The binder covers a mostly helical face of the ATP synthase delta subunit from Flavobacterium, where nonpolar side chains lie among charged and polar ones.

Target sequence: MSGTRATIRYAKAFLDLAISAGNEPEVYKDMALISSTINSNEELSSFIQNPTISVSLKQSALTEVFASATGLTKSLFRLLFENKRFEILADIVSQYVLMSDENNGFQVVTVTTAIAMDAVLEAKVSDKIKEFSDKKITIVNTIDPAIIGGFILRIGDKEYNASVANRLQVLKRELSN

Starting antibody Fv: VH: EVQLVESGGGLVKPGGSLKLSCAASGFTFSNFWMSWVRQTPEKRLEWVATINKNGGSTSYPDSVKGRFTISRDNAKNTLYLQMSSLRSEDTAMYYCARGSSLFAYWGQGTLVTVSS VL: DIEMTQSHKFMSTSVGDRVSITCKASQDIEFLVAWYQQKPGQSPKLLLYSMLPFLTGVPDRFTGSGSGTDFTFTISSVNAEDLAVYYCQQADDKPPTFGGGTKVEIK

Predicted structure:
Amino acid sequence: MSGTRATIRYAKAFLDLAISAGNEPEVYKDMALISSTINSNEELSSFIQNPTISVSLKQSALTEVFASATGLTKSLFRLLFENKRFEILADIVSQYVLMSDENNGFQVVTVTTAIAMDAVLEAKVSDKIKEFSDKKITIVNTIDPAIIGGFILRIGDKEYNASVANRLQVLKRELSN
Amino acid sequence: EVQLVESGGGLVKPGGSLKLSCAASGFTFSNFWMSWVRQTPEKRLEWVATINKNGGSTSYPDSVKGRFTISRDNAKNTLYLQMSSLRSEDTAMYYCARGSSLFAYWGQGTLVTVSS
Amino acid sequence: DIEMTQSHKFMSTSVGDRVSITCKASQDIEFLVAWYQQKPGQSPKLLLYSMLPFLTGVPDRFTGSGSGTDFTFTISSVNAEDLAVYYCQQADDKPPTFGGGTKVEIK
């Protein structure tokens, strides 16, 4: 919970700076690259999360992995080093991308699934989203095993609940009456 | 080099109208959010208006909402502030600024005096 | 609106001294504070945001610190050219609001 609030404040600070300096597209590219690299590399993700690894080593490794990043992006690593908060890096860069997309008029869509989406489920979700919106879409996938299966789609303040948990709850009520 | 040059300030009576202009150069104007910030005679700084890159979104504090309109012409690299129903408390140096919630670059300002 | 308060309107100092300017927010803004310098006859200039220099050209003697509601802008070794009014500004919530300014005078 505290990481979520801190995540938003770090992302806002860096988005504000990027907008002011005029390098928002370059920083966006950096943040998206960091996010995708962490998500696709379990070794890197485990390295960042490991509390026994020094913050100094995390800073130097990340600076080397992302050597072509802008100076502002590298300042994020330095700030996380000083505050000893590298564990929220993935969340910060993801939040930055979402905030930037929202500022540029992209529709942010939250999709809750029981397990990580595969390509088949992504296609089904994308097709369903098209029924609600013609805008360019940024999808945020949240994993909640309690829904059992299917998905819950949230667009703005609208919700479409196609989860297995919801269908079982409806059936349970029908049978009880 | 980023340059912002304001113009259109002057003396106006209460209830009057005035349109400020800001000529921008040294950067790709259409890539930046733009704002107006004013400095009162008491040297207080007050945000007045913000407009996004293409002019599709604007925002104002309650003190000027409904009376002031920010606009831009990206083909002319020019930012505008249309002021109407002016009051004495609108007397200030009006600065054109690059940015939205942070104001990275400022012009030299144009003075607006609202007096009977 | 978030009120930003700079309790000292004036500070007198000498070249080479350390000076610290305080700013207090009326609510928790974490670290989302900006600092501006306005030299005589000039418009304001953004120096720092969230304790980071805005550009690499901001001299190292200018630093920011604090979190929550209490913030400090420090000039580690004052130069004669640092004669200016310094403003804090919060960027946490709309509308963006400024402190009243602190004038640094060089004796």

All structures and binding outcomes here are computed predictions, not measurements. Numbering is sequential along each chain. Binder residues carry the prefix VH or VL, and unprefixed residues belong to the target. Each variant is compared with the parent sequence, the best design so far.

Problem: What do VH N54D and VL F54P do together?

Solution: The variant ranks better, and both mutations are carried forward. VL Phe54 rested against Ser20 and Ala21, whereas proline only grazes these and Leu17. Neither residue at VH 54 contacts the target steadily. Elsewhere, VH Phe32 meets Ile19, and hydrogen bonds form from VH Trp33 to Asn103 and VH Ser101 to Lys12. The interface may have resettled, but neither mutation can be credited alone.

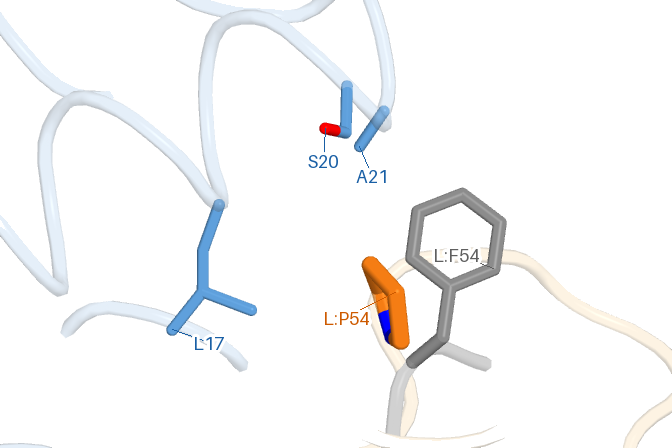
VL F54P near Leu17, Ser20 and Ala21, with the old side chain gray, the new one orange and target residues blue. In every panel, a dashed line is a polar contact in that particular model; some don't hold up in repeat predictions, and the text doesn't count them.

Problem: How does VL F31I fare?

Solution: It is favored by the calculation and joins the parent sequence. Phenylalanine lay against Arg9 and Tyr10, while isoleucine keeps only Tyr10. VL Glu30 gains contact with Ala6 and a salt bridge to Arg85, and VL Leu32 meets Lys12, although hydrogen bonds to Arg9, Asn103 and Asn104 disappear. The smaller nonpolar side chain may let its neighbors settle closer.

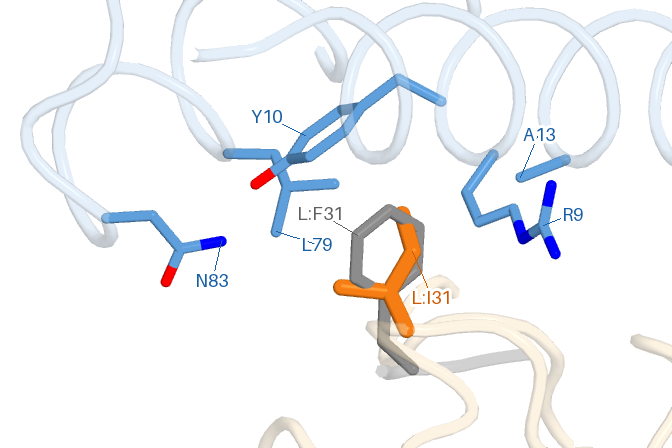
VL F31I beside Arg9, Tyr10 and Ala13.

Problem: What follows from VH L102E with VL D28G?

Solution: The pair is predicted to be severely damaging and is dropped. VH Leu102 leaned on Asp16, and VL Asp28 brushed Arg5. The variant cannot be placed reliably, so its contacts are unknown. Repulsion between glutamate and Asp16 is plausible, but glycine could also loosen its loop.

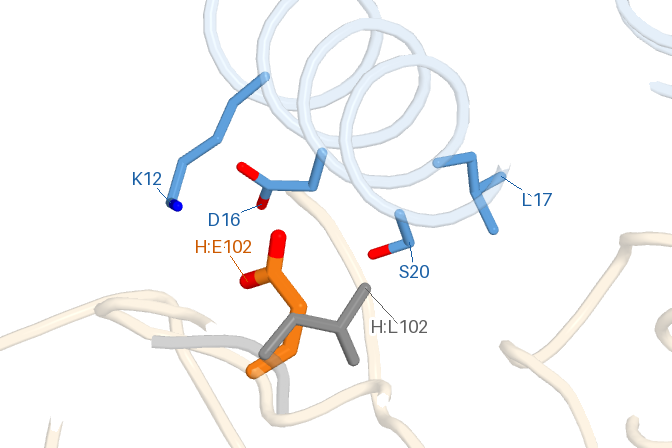
VH L102E, overlaid on the parent's pose, near Lys12, Asp16, Leu17 and Ser20.

Problem: How do VL S50T and VL A91E affect the design?

Solution: The variant ranks far worse and is set aside. VL Ala91 scarcely reached Lys12; glutamate adds a salt bridge and a backbone hydrogen bond to it, but sits near the like-charged Asp16. Threonine at VL 50 skims Ala13 and Leu17 instead of Ala13 and Leu79. VH Ser101 and VL Leu32 lose Lys12, and VL Tyr49 loses its hydrogen bond to Asp16. These costs may outweigh the new salt bridge.

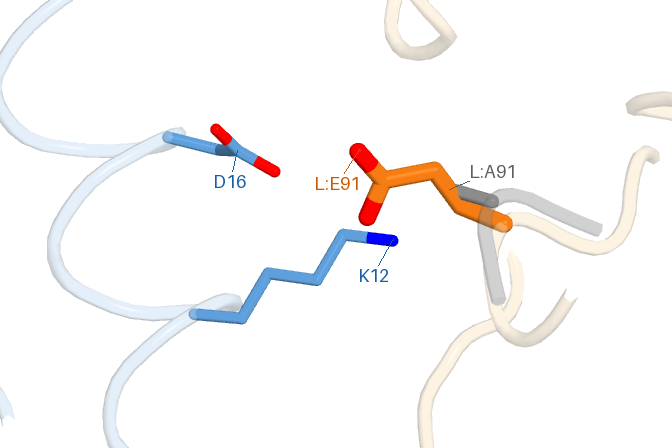
VL A91E with Lys12 and Asp16.

Problem: What happens with VH L102I and VL L32S?

Solution: Together they are expected to reduce affinity greatly, and neither is kept. Isoleucine preserves the contact of VH 102 with Asp16. VL Leu32 nestled against Arg9, Lys12 and Ala13, but serine only brushes Arg9 and Ala13, and the VL Glu30 salt bridge to Arg85 disappears. Lost nonpolar contact is a likely cause, though this variant cannot separate the mutations.

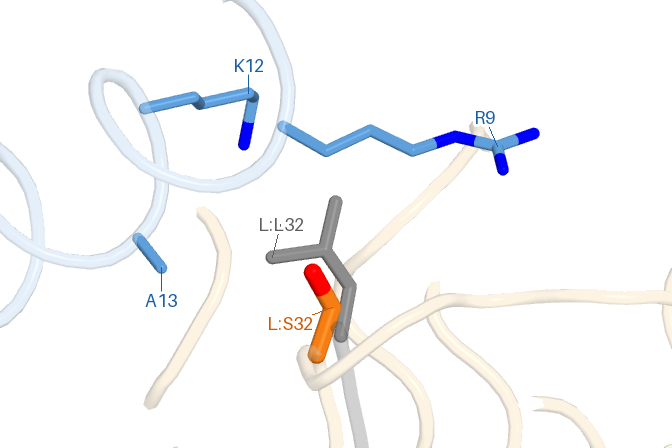
VL L32S beside Arg9, Lys12 and Ala13.

Problem: Where does VH W33F rank?

Solution: It ranks about the same, and the parent sequence stays. Either ring makes only glancing contact with Asn103, which suggests that tryptophan's extra bulk contributes little here.

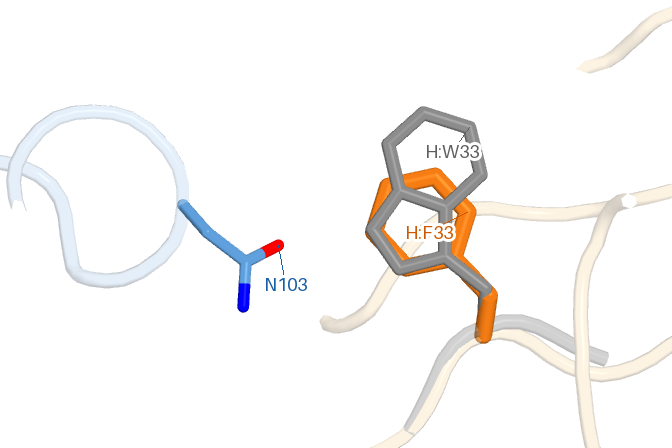
VH W33F next to Asn103.

Problem: What is the effect of VL L32F?

Solution: The calculation strongly disfavors it, so leucine remains. Leucine fitted against Arg9, Lys12 and Ala13, whereas phenylalanine yields no dependable binding arrangement. The rigid ring may be too large for this space.

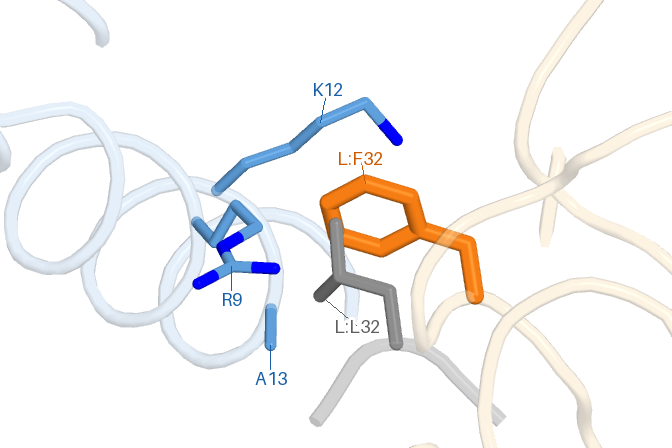
VL L32F with Arg9, Lys12 and Ala13.

Problem: How does the design respond to VL Y49F?

Solution: Predicted affinity falls sharply, and the mutation is discarded. This framework tyrosine covered Ala13, Asp16 and Leu17 and hydrogen-bonded to Asp16. Phenylalanine lacks only the hydroxyl, which points to that bond as important, although the variant's placement is too uncertain to show its contacts.

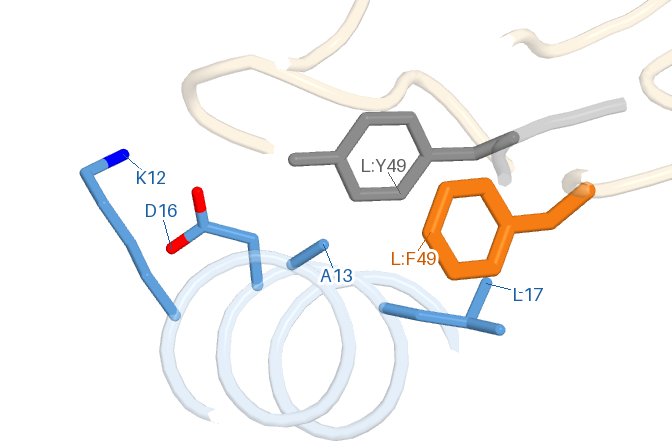
VL Y49F near Ala13, Asp16 and Leu17.

Problem: What does VH Y105G do?

Solution: It ranks far worse, so tyrosine is retained. Tyrosine merely grazed Ser20, and glycine has no lasting target contact. VH Phe32 shifts from Ile19 to Gly22, VH Leu102 gains Leu17, and VH Lys53 pairs with Glu24, while VL Glu30 loses Arg85. These exchanges do not explain so large a drop; perhaps tyrosine supports the shape of CDR-H3.

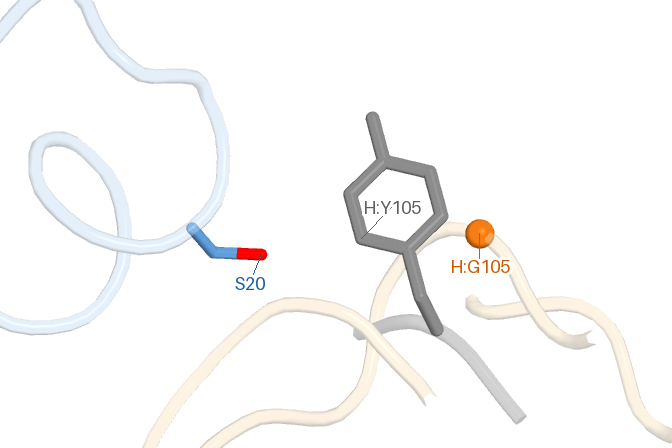
VH Y105G beside Ser20.

Problem: What comes of combining VH A104L and VL Y49L?

Solution: The combination is heavily disfavored by the calculation and is not adopted. VH Ala104 sat against Ser20, and VL Tyr49 against Ala13, Asp16 and Leu17. No trustworthy complex emerges for the variant. Leucine at VL 49, like phenylalanine, cannot hydrogen-bond to Asp16, and added bulk at VH 104 might crowd Ser20.

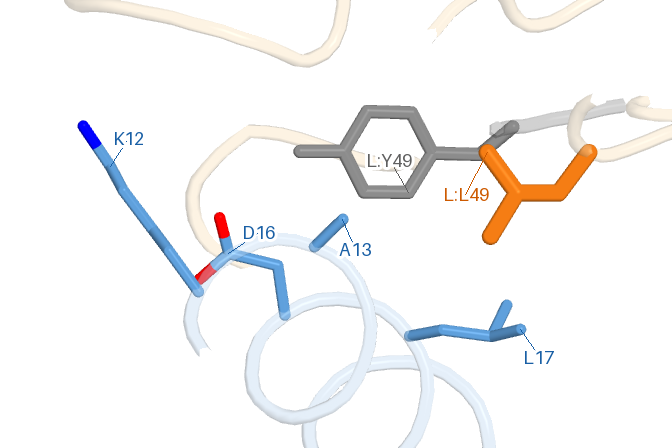
VL Y49L with Ala13, Asp16 and Leu17.

Problem: How does VH K53R plus VL S50M compare with the parent sequence?

Solution: It ranks much worse and is left behind. Serine at VL 50 lightly touched Ala13 and Leu79; methionine presses against both and Phe14. VH Lys53 hydrogen-bonded to the Asn103 backbone, while arginine just skims Asn104. Among other shifts, VH Ser101 switches from Lys12 to Asp16, and VL Leu32 loses Lys12 and Ala13. Methionine may displace more useful contacts, but arginine could share the blame.

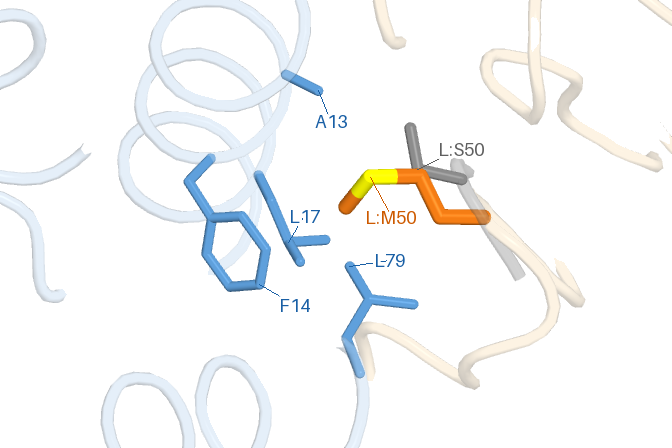
VL S50M among Ala13, Phe14, Leu17 and Leu79.

Problem: What does VL L32S do on its own?

Solution: It is predicted to be highly damaging and is rejected. Leucine's close fit with Arg9, Lys12 and Ala13 dwindles to a faint touch on Arg9. This mutation could therefore account for the earlier loss without VH L102I. With phenylalanine also disfavored, the site appears to suit a medium-sized nonpolar side chain.

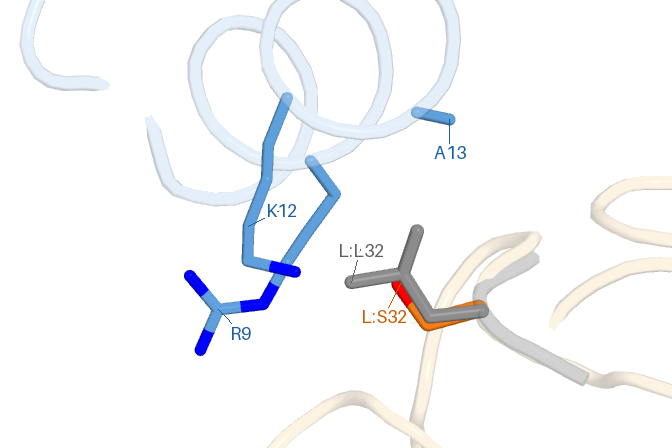
VL L32S near Arg9, Lys12 and Ala13.

Problem: What results from VL S50V?

Solution: It is expected to reduce affinity, so serine stays. Both residues only brush Ala13 and Leu79. VH gains hydrogen bonds to Asn103 and Asn104, but VL Glu30 loses Arg85, VL Leu32 loses Lys12, and VL Leu52 loses Leu17. The threonine and methionine variants also parted VL Leu32 from Lys12, suggesting that extra bulk here disturbs the neighbors.

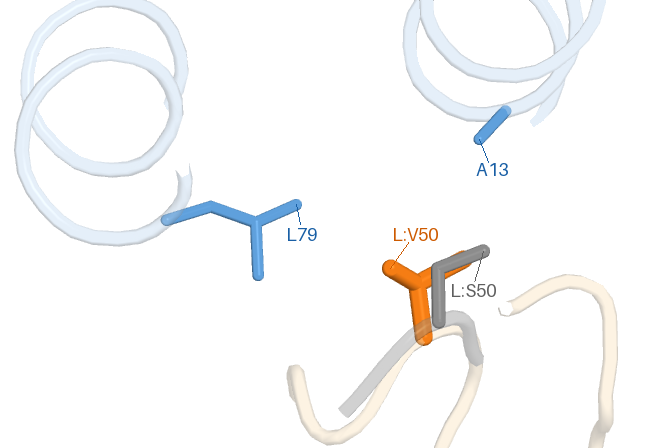
VL S50V beside Ala13 and Leu79.

Problem: How do VL E30G and VL P54F fare together?

Solution: The pair is predicted to be advantageous, and both are kept. Glycine gives up glutamate's Ala6 contact and Arg85 salt bridge and only grazes Arg9. The restored VL Phe54 rests on Ser20 and Ala21, where proline had no steady contact in the parent sequence. VL Asp28 gains a salt bridge and a backbone hydrogen bond to Arg9, while VL Leu52 loses Ser75. A more flexible loop, the returning ring or both may be responsible.

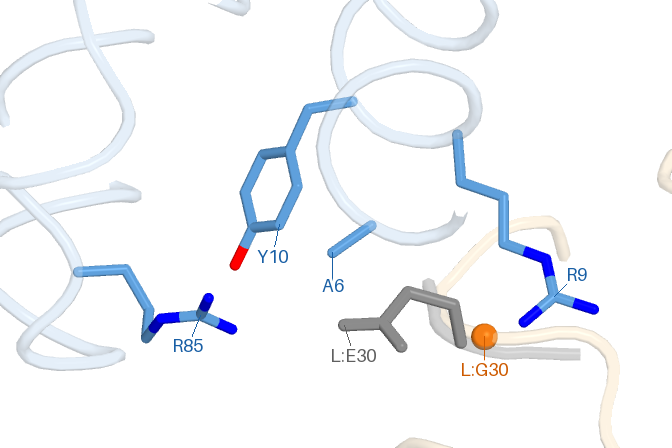
VL E30G with Ala6, Arg9, Tyr10 and Arg85.

This last variant is the best overall and ranks far better than the start, from which it differs by VH N54D, VL E30G and VL F31I.

Final sequence: VH: EVQLVESGGGLVKPGGSLKLSCAASGFTFSNFWMSWVRQTPEKRLEWVATINKDGGSTSYPDSVKGRFTISRDNAKNTLYLQMSSLRSEDTAMYYCARGSSLFAYWGQGTLVTVSS VL: DIEMTQSHKFMSTSVGDRVSITCKASQDIGILVAWYQQKPGQSPKLLLYSMLPFLTGVPDRFTGSGSGTDFTFTISSVNAEDLAVYYCQQADDKPPTFGGGTKVEIK

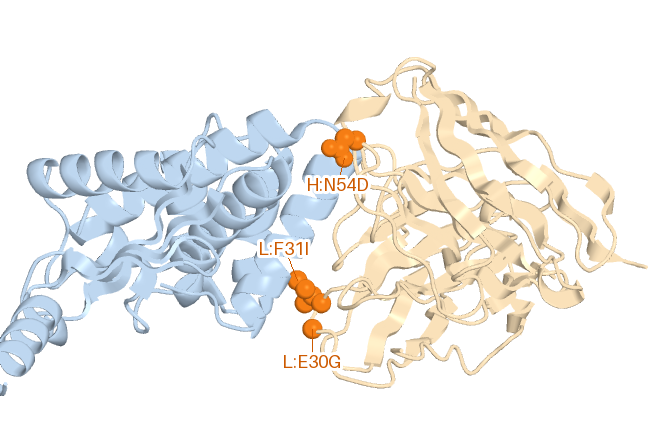
The final complex, with the target pale blue, the binder pale orange and side chains that differ from the start as orange spheres.

The predictions favor a binder that follows the target helix from Arg9 to Ala21. The clearest preferences are a leucine-sized nonpolar side chain at VL 32, against Arg9, Lys12 and Ala13, and tyrosine at VL 49, with its hydroxyl bonded to Asp16. Isoleucine is preferred to phenylalanine at VL 31, beside Tyr10, and a small serine suits VL 50.

In the confidently modelled final interface, VL Leu52, VL Phe54, VH Phe32, VH Leu102 and VH Ala104 supply further nonpolar contact. The acidic VL Asp28 and VL Asp92 pair with Arg9, while VH Lys53, VH Arg98 and VH Ser101 provide hydrogen bonds. None of these contributions is tested in isolation.

The calculations argue against enlarging VL 50 or stripping away the VH Tyr105 side chain, although both touch the target only lightly. More tentatively, since the evidence comes from paired mutations, they also discourage placing negative charge near Asp16.